Mutating a nanobody against a tail protein

The target is a tail protein, or one domain of it: MKNDAFIKLVDEADSAYIVLDTFGITLVRGWREALLTPAPVKSYVTNDSRLEHGQSVIATSKYAKKDKRDVTISFFLEGSSEEDYLQKYENFLNKIAYSGEFCFKVPRLKRVFKLVYTQCSQFGDYGLKRGKFVLKLTEYNPNDRIKL

The starting nanobody, numbered sequentially like the target: QVQLQESGGGLVQPGGSLRLSCAASGFTISSYSMYWVRQAPEKGLEWVSTITWSRGNTYYKDSVKGRFTVSRDNAKNTLYLQMNSLKPEDAAQYYCAKVDPRSMPSLRGLMSPEYRGQGTQVTVSS

Predicted structure:
């Protein structure tokens, strides 16, 4: 089953998409649920009219407005040697964590998500060339996904 | 020394087929995720296809899915792009590219000369 994902920074051209496999990264089980969890809705605007008892809800559109959401995704990293692993580790973090908002293209979901790294909540190092990241990401605008 | 050589381009009619080859030397092609990209005169660089190193999974730009097939022959150290049902919008200079993890954060990583060949021209005309 094809579970690969591609990343680029939001300001880069589409030719800059790099498959995560290039970094030695695979998605750990749970990524689909994390990405598909529904976004919360924003608080509704209310109105307090002197001509009415209580308050009324002002709907400024036919549809509820989505709010930002947190997305937690686990990544497994493997290199072919210790040196390869450490280089991939640095490159992955520089791209996904320290370079701003990125596009997360997931072909199996036919979607591109725009995400910002917030923190690594858990890191496990398994010998010299294997590691696991639990990354907390934020999707600031769930309405700004790209359909593939 | 790392080198990539694309070949197999040419002139075809709409609906025709071409098979592009990318011969690699100086490295083992199956150890890297490999990319096909293309550049047309009035368009920027465009991603076409990827084959992953770890499991050989293949991915395609939506407009070529079902018409193009990426593959590799590890014994010949060669990457291929089979292009069927060619359309005028497929006309471009086609490059294969290797991504080096040490240079991947760069916006120019795929098109740096050390990571791609000189390309091969595909022309589609009626």
């Amino acid at each position: 089953m094809k579970n690969d994902a591609f990343i680029k920074l939001v300001d880069e051209a589409d030719s800059a998409y790099i498959v995560l496999d290039t970094f030695g990264i695979t998605l750990v089980r749970g990524w689909r649920e994390a990405l598909l969890t529904p976004a919360p809705v924003k608080s509704y605007v209310t109105n307090d009219s002197r001509l009415e008892h209580g308050q009324s809800v002002i709907a400024t559109s036919k549809y509820a407005k989505k709010d930002k959401r947190d997305v937690t995704i686990s990544f497994f990293l493997e290199g072919s040697s210790e040196e390869d692993y450490l280089q991939k580790y640095e490159n992955f973090l520089n791209k996904i964590a320290y370079s701003g908002e990125f596009c997360f293209k997931v072909p199996r979901l036919k979607r591109v998500f725009k995400l910002v790294y917030t923190q690594c909540s858990q890191f496990g190092d398994y010998g010299l060339k294997r590691g696991k990241f639990v990354l907390k990401l934020t999707e600031y605008n769930p309405n700004d996904r790209i359909k593939l | 020394q790392v080198q990539l050589q694309e070949s197999g381009g040419g002139l075809v009619q709409p609906g025709g087929s071409l098979r592009l080859s990318c011969a690699a030397s100086g490295f083992t092609i199956s150890s890297y995720s490999m990319y096909w990209v293309r550049q047309a005169p009035e368009k920027g660089l465009e991603w076409v296809s990827t084959i992953t190193w770890s499991r050989g999974n293949t991915y395609y730009k939506d407009s070529v899915k079902g018409r193009f097939t990426v593959s590799r022959d590890n014994a010949k150290n060669t990457l291929y792009l089979q292009m069927n049902s060619l359309k005028p919008e497929d006309a471009a200079q086609y490059y294969c590219a290797k991504v080096d993890p040490r240079s991947m954060p760069s916006l120019r990583g795929l098109m740096s000369p050390e990571y791609r060949g000189q390309g091969t021209q595909v022309t589609v005309s009626s």

All the structures and binding effects here come from computation, not measurement.

The binder's Pro101, in CDR3, hydrogen-bonds through its backbone to the target's Asn91. What is the verdict on Pro101Leu?

Prediction: unfavorable, with weaker binding. The variant has no reliable pose, so its contacts cannot tell us why. The starting design remains our reference, the best so far, on which each variant is built.

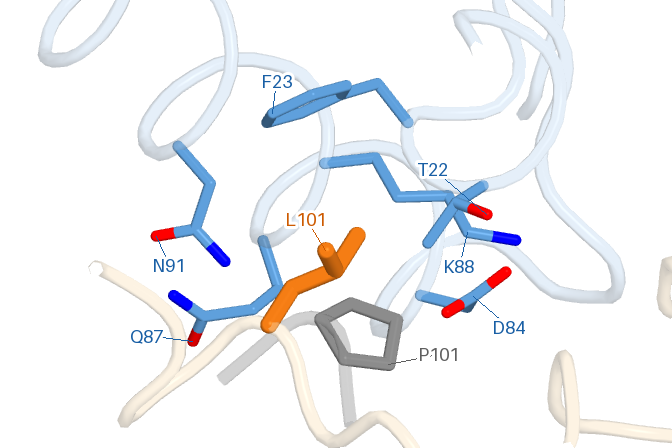
Pro101Leu, with the old side chain gray, the new one orange, and target residues including Thr22, Phe23 and Asn91 blue. In every panel, a dashed line is a polar contact in that particular model; the text goes by what most predictions agree on, which may be fewer bonds.

In CDR2, the binder's Trp53 rests against the target's Asp21 and hydrogen-bonds to it. Would Trp53Lys, together with Pro101Leu, help or hurt?

Prediction: it hurts. No clear pose emerges, and since Pro101Leu loses ground alone, we cannot single out the lysine.

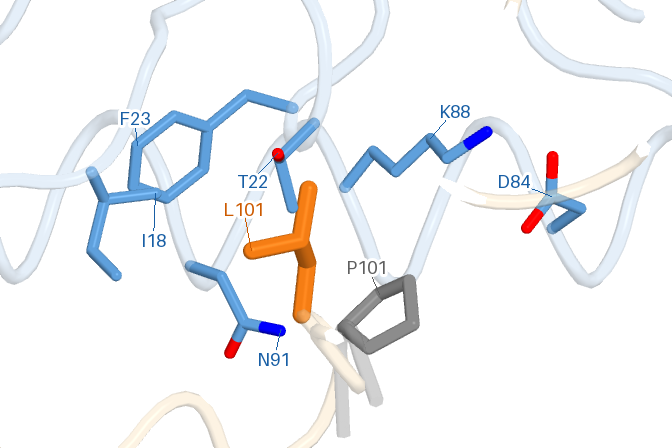
Pro101Leu, overlaid on the earlier pose, with target Thr22, Phe23 and Asn91.

The binder's Tyr59, in CDR2, lies against target Lys2, Asp4, Phe6 and Pro107 and hydrogen-bonds to Asp4. Its Arg102, in CDR3, touches target Gln87. If we keep only improvements, does Tyr59Phe with Arg102Ser qualify?

Prediction: it does not; binding falls sharply. The pose is uncertain. Losing the tyrosine hydroxyl may cost hydrogen bonding to Asp4, but either mutation could be responsible.

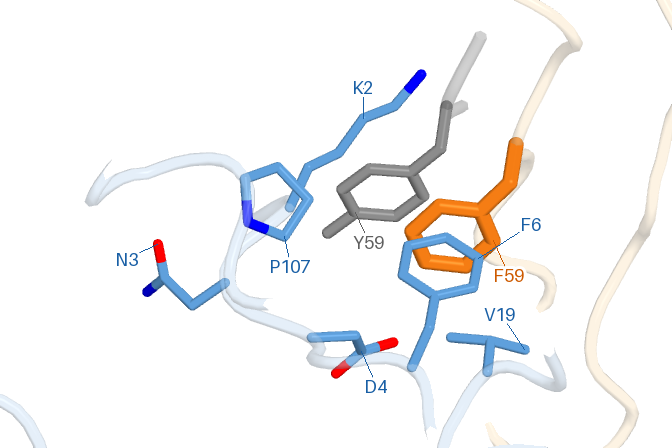
Tyr59Phe with target Lys2, Asp4, Phe6 and Pro107.

The binder's Arg55, in CDR2, forms a salt bridge with target Asp4. How does Arg55Asn, paired with Pro101Leu, alter recognition?

Prediction: recognition improves greatly, and both mutations enter the reference. Asn55 only grazes Asp4, while Leu101 settles against target Thr22, Phe23 and Asn91. The binder's Ser54 gains packing against target Asp21, though its Tyr35 loses a hydrogen bond to Thr22, its Trp53 loses one to Asp21, and its Trp47 leaves target Phe6. Since Pro101Leu alone does worse, Arg55Asn makes the difference here. Perhaps the smaller, neutral residue lets the binder sit where the leucine can pack.

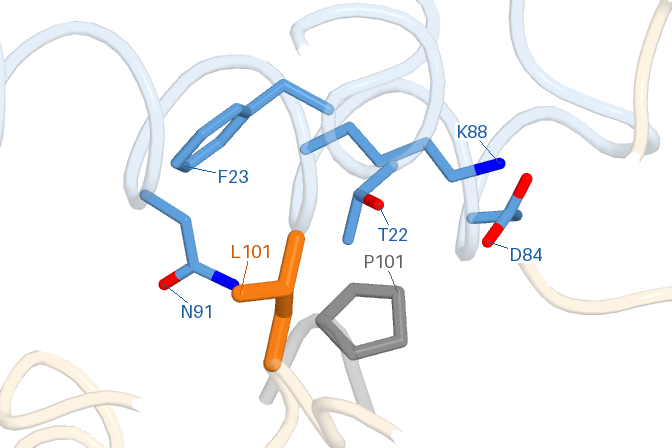
Pro101Leu with target Thr22, Phe23, Lys88 and Asn91.

The binder's Ser103, in CDR3, has no lasting contact with the target. Does Ser103Asp make a better or a worse binder?

Prediction: a much worse binder, with no dependable pose. The contacts do not explain this, although an added charge could disturb the loop.

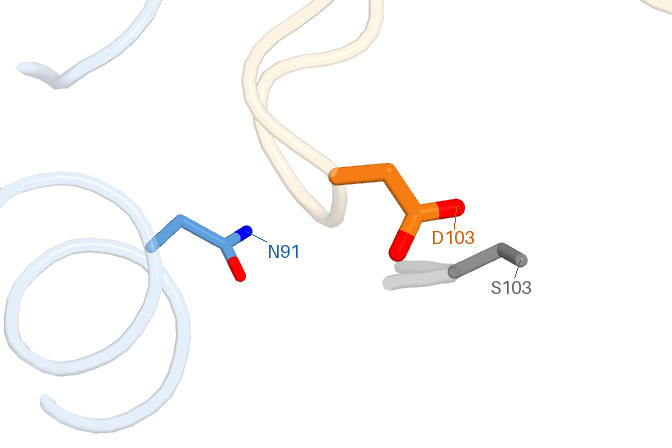
Ser103Asp, overlaid on the earlier pose, with target Asn91.

In CDR1, the binder's Tyr35 touches target Ile18 and hydrogen-bonds to the backbone of target Val19. In CDR2, the backbone of its Thr58 bonds to target Lys2. What is the verdict on Tyr35Arg with Thr58Phe?

Prediction: unfavorable, with far weaker binding. The binder cannot be placed with confidence. Arginine may suit that nonpolar patch poorly, though the bulky phenylalanine could also be at fault.

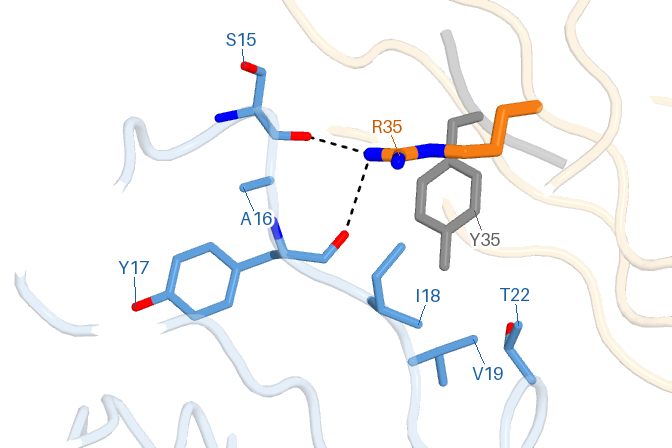
Tyr35Arg with target Ile18, Val19 and Thr22.

The binder's Asn57, in CDR2, leans on target Lys2 and hydrogen-bonds to target Asp4. Would Asn57Asp help or hurt the interaction?

Prediction: it hurts badly, leaving no settled pose. Aspartate has nearly the same shape, but it replaces a hydrogen-bond donor with a negative charge that probably repels Asp4.

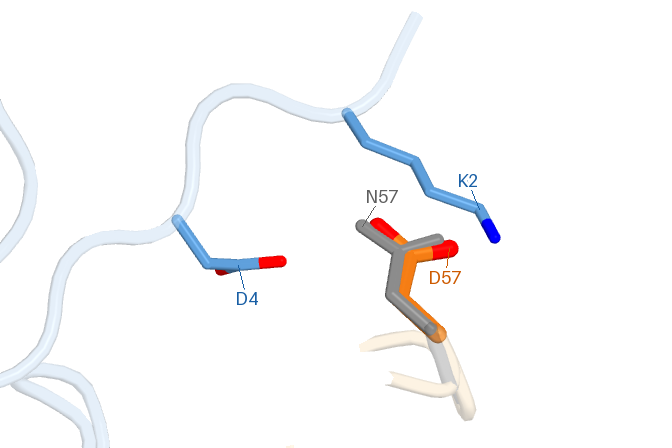
Asn57Asp, overlaid on the earlier pose, with target Lys2 and Asp4.

The binder's Leu110, in CDR3, touches target Ile18 in the starting design but has no consistent partner in the reference. Does Leu110Thr qualify as an improvement?

Prediction: it qualifies; binding goes up, and Thr110 joins the reference. Threonine finds no consistent partner either, so the contacts leave the gain unexplained. A smaller, more polar residue may simply suit the loop.

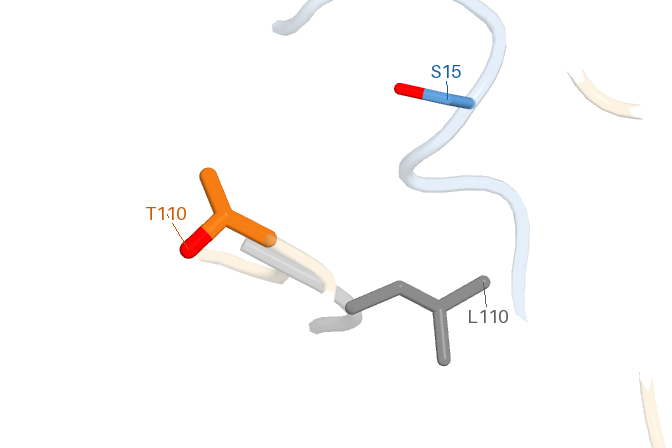
Leu110Thr with target Ser15.

In this reference, the binder's Asn55 hydrogen-bonds to target Asp4. How does the reversal Asn55Arg alter recognition?

Prediction: recognition worsens greatly, and the pose becomes uncertain. This single mutation supports the preference for asparagine when Leu101 is present. Arginine looks attractive beside an aspartate, but its length or charge apparently costs more than a salt bridge returns.

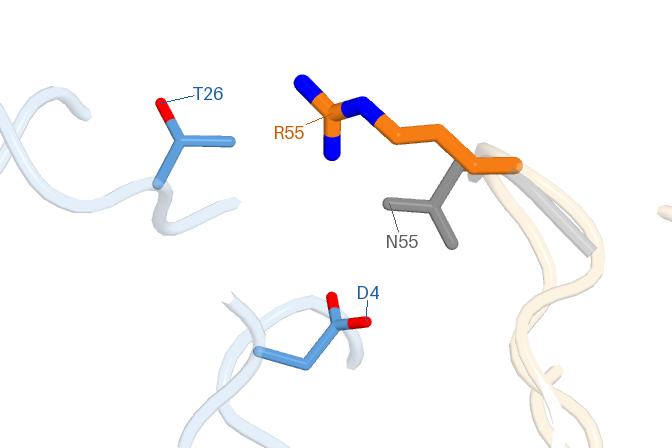
Asn55Arg, overlaid on the earlier pose, with target Asp4 and Thr26.

The binder's Arg108, in CDR3, lies against target Leu9 and Glu12 and forms a salt bridge with target Asp11. Does Arg108Thr give a better or a worse binder?

Prediction: a worse binder. Thr108 holds no lasting contact, and the binder's Leu107 and Gly109 lose their backbone hydrogen bonds to target Lys95 and Glu12, although its Leu101 gains contact with target Lys88. The long, positive arginine probably anchors this stretch of loop to the acidic patch.

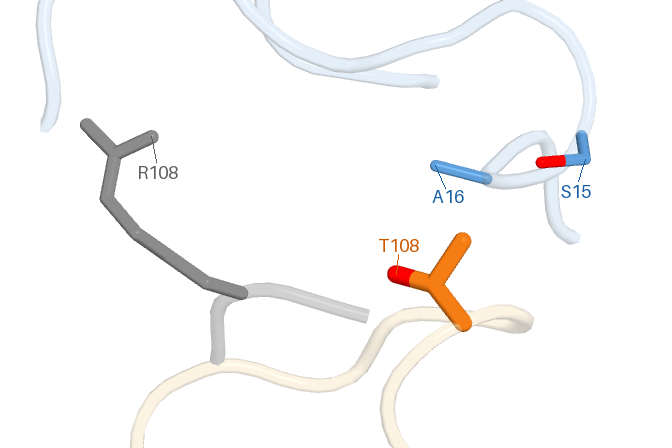
Arg108Thr, with the old binder overlaid on the new pose, and target Ser15 and Ala16.

The binder's Ser54 sits against target Asp21, hydrogen-bonding through both backbone and side chain, while its Asn55 bonds to target Asp4. What is the verdict on Ser54Gly with Asn55Arg?

Prediction: unfavorable, with much weaker binding. The binder moves, Gly54 has no stable contact, and Arg55 pairs with target Glu78 while lying near the like charge of target Lys2. The binder's Trp53 picks up target Glu78, Gly79 and Ser80, but its Ser33, Tyr35 and Thr50 lose their links to target Asp21, Val19 and Phe6. The new contacts seem a poor trade. Since Asn55Arg is already damaging alone, the glycine's share is unknown.

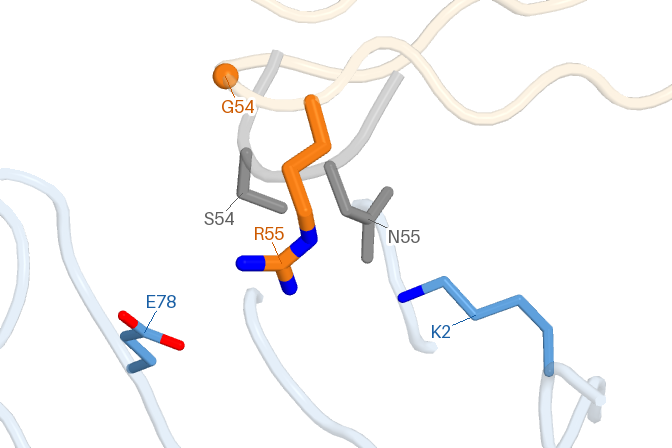
Ser54Gly and Asn55Arg, with the old binder overlaid on the new pose, and target Lys2 and Glu78.

In CDR2, the binder's Thr52 nestles against target Val19. Would Thr52Asn help or hurt?

Prediction: it hurts a great deal, and no convincing pose is found. Threonine's compact branch and methyl group probably fit against valine better than a polar amide does.

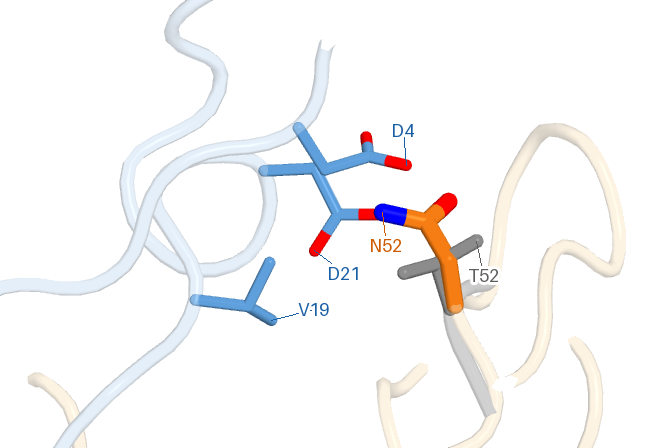
Thr52Asn, overlaid on the earlier pose, with target Asp4, Val19 and Asp21.

The binder's Leu101 touches target Thr22, Phe23 and Asn91, and its Arg108 engages target Leu9, Asp11 and Glu12. Does Leu101Lys with Arg108Ile earn a place in the design?

Prediction: it does not; binding goes down. In a shifted pose, Lys101 merely brushes target Gln87, and Ile108 meets target Ala13 and Ala16. The binder's Pro105 gains contacts with target Phe23, Asn91 and Lys95, but its Leu107 and Gly109 again lose their backbone hydrogen bonds. That echoes Arg108Thr, though the lost leucine packing may matter too.

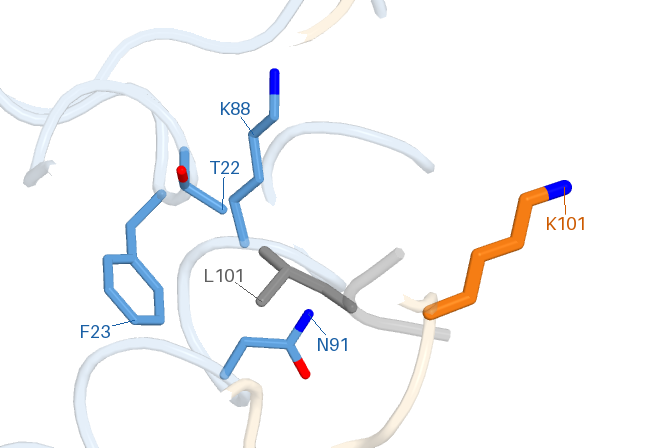
Leu101Lys with target Thr22, Phe23, Lys88 and Asn91.

Return to the binder's Tyr59, lodged among target Lys2, Phe6 and Pro107 and hydrogen-bonded to target Asp4. How does Tyr59Arg alter recognition?

Prediction: recognition worsens severely, with no trustworthy pose. Arginine could in principle pair with Asp4, but it probably cannot replace an aromatic ring that both packs and positions a hydroxyl.

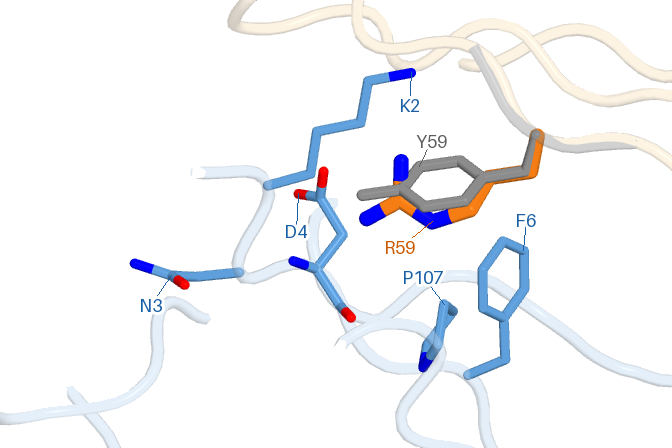
Tyr59Arg, overlaid on the earlier pose, with target Lys2, Asp4, Phe6 and Pro107.

The binder's Tyr35 still bonds to the backbone of target Val19, and its Ser54 to target Asp21. Does Tyr35Val with Ser54Arg make a better or a worse binder?

Prediction: a far worse binder, whose placement is unresolved. Valine has no hydroxyl to offer, and arginine may crowd the spot where serine fits, but we cannot separate the two effects.

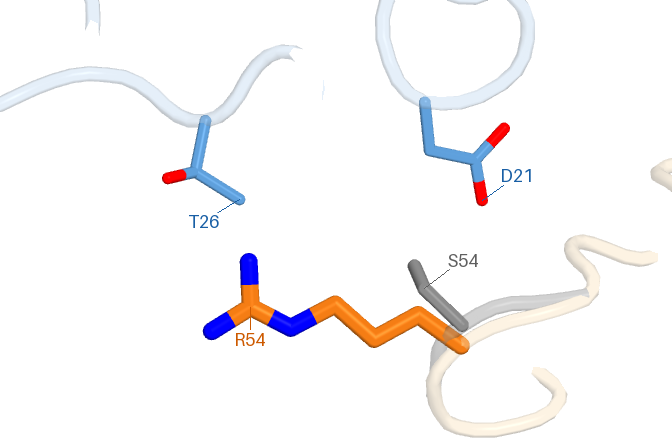
Ser54Arg, overlaid on the earlier pose, with target Asp21 and Thr26.

The binder's Trp53 holds target Asp21, while its Asn57 contacts target Lys2 and Asp4. What is the verdict on Trp53Glu with Asn57Lys?

Prediction: unfavorable, with far weaker binding and no clear pose. Glutamate may repel Asp21, and lysine may be repelled by Lys2 even with Asp4 nearby. Either could account for the loss.

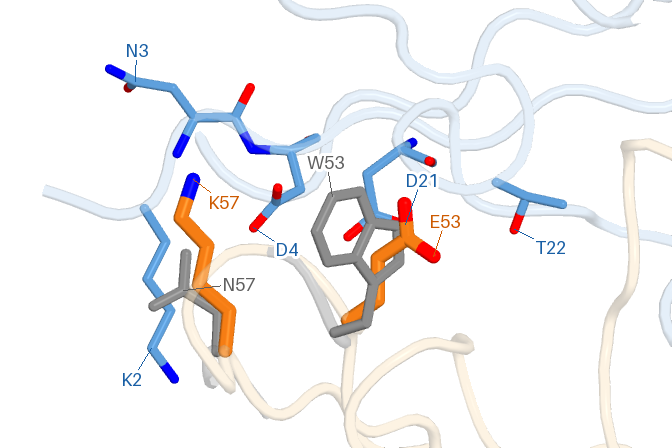
Trp53Glu and Asn57Lys, overlaid on the earlier pose, with target Lys2, Asp4 and Asp21.

The binder's Arg102 now makes only glancing contact with target Gln87. Would Arg102Phe help or hurt?

Prediction: it hurts greatly, and the pose is left in doubt. So light a contact does not explain so large a loss; perhaps a nonpolar ring changes how CDR3 sits.

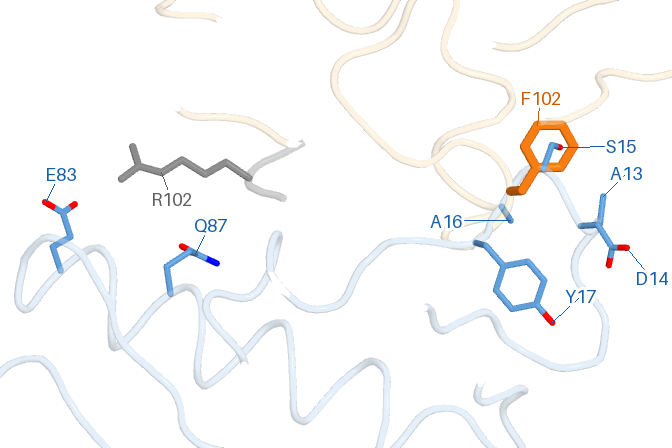
Arg102Phe, overlaid on the earlier pose, with target Asp14, Tyr17, Glu83 and Gln87.

The best design overall carries Arg55Asn, Pro101Leu and Leu110Thr, and is predicted to bind far better than the start, with a confidently modelled interface.

Its sequence is: QVQLQESGGGLVQPGGSLRLSCAASGFTISSYSMYWVRQAPEKGLEWVSTITWSNGNTYYKDSVKGRFTVSRDNAKNTLYLQMNSLKPEDAAQYYCAKVDLRSMPSLRGTMSPEYRGQGTQVTVSS

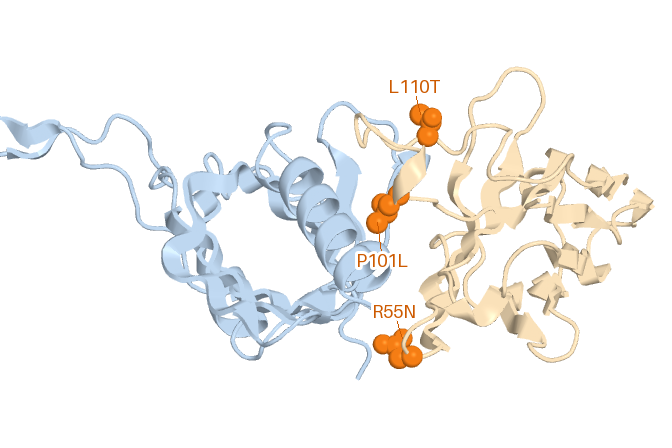
The final complex, with the target pale blue, the binder pale orange, and the side chains changed by Arg55Asn, Pro101Leu and Leu110Thr as orange spheres.

So what does this target want? The predictions favor a CDR2 that meets the target's Asp4 and Asp21 with neutral hydrogen-bonding groups: Asn55, Asn57 and the aromatic Tyr59 for the former, Trp53 and the small Ser54 for the latter, joined by Ser33 of CDR1. Around target Val19, they favor the binder's compact Thr52 for packing and its Tyr35 for reaching the backbone. Support for Tyr35, Trp53 and Ser54 comes only from contacts and paired mutations, and for Ser33 from contacts alone.

In CDR3, the predictions favor a long, positive Arg108 at target Asp11 and Glu12, flanked by backbone hydrogen bonds from the binder's Leu107 and Gly109. The binder's nonpolar Leu101 fits at target Thr22 and Phe23 when Asn55 accompanies it, and threonine is preferred to leucine at position 110. The predictions argue against arginine at binder positions 55 and 59, aspartate at 57 and 103, asparagine at 52 and phenylalanine at 102, and against assuming that a loop residue with little target contact is free to change.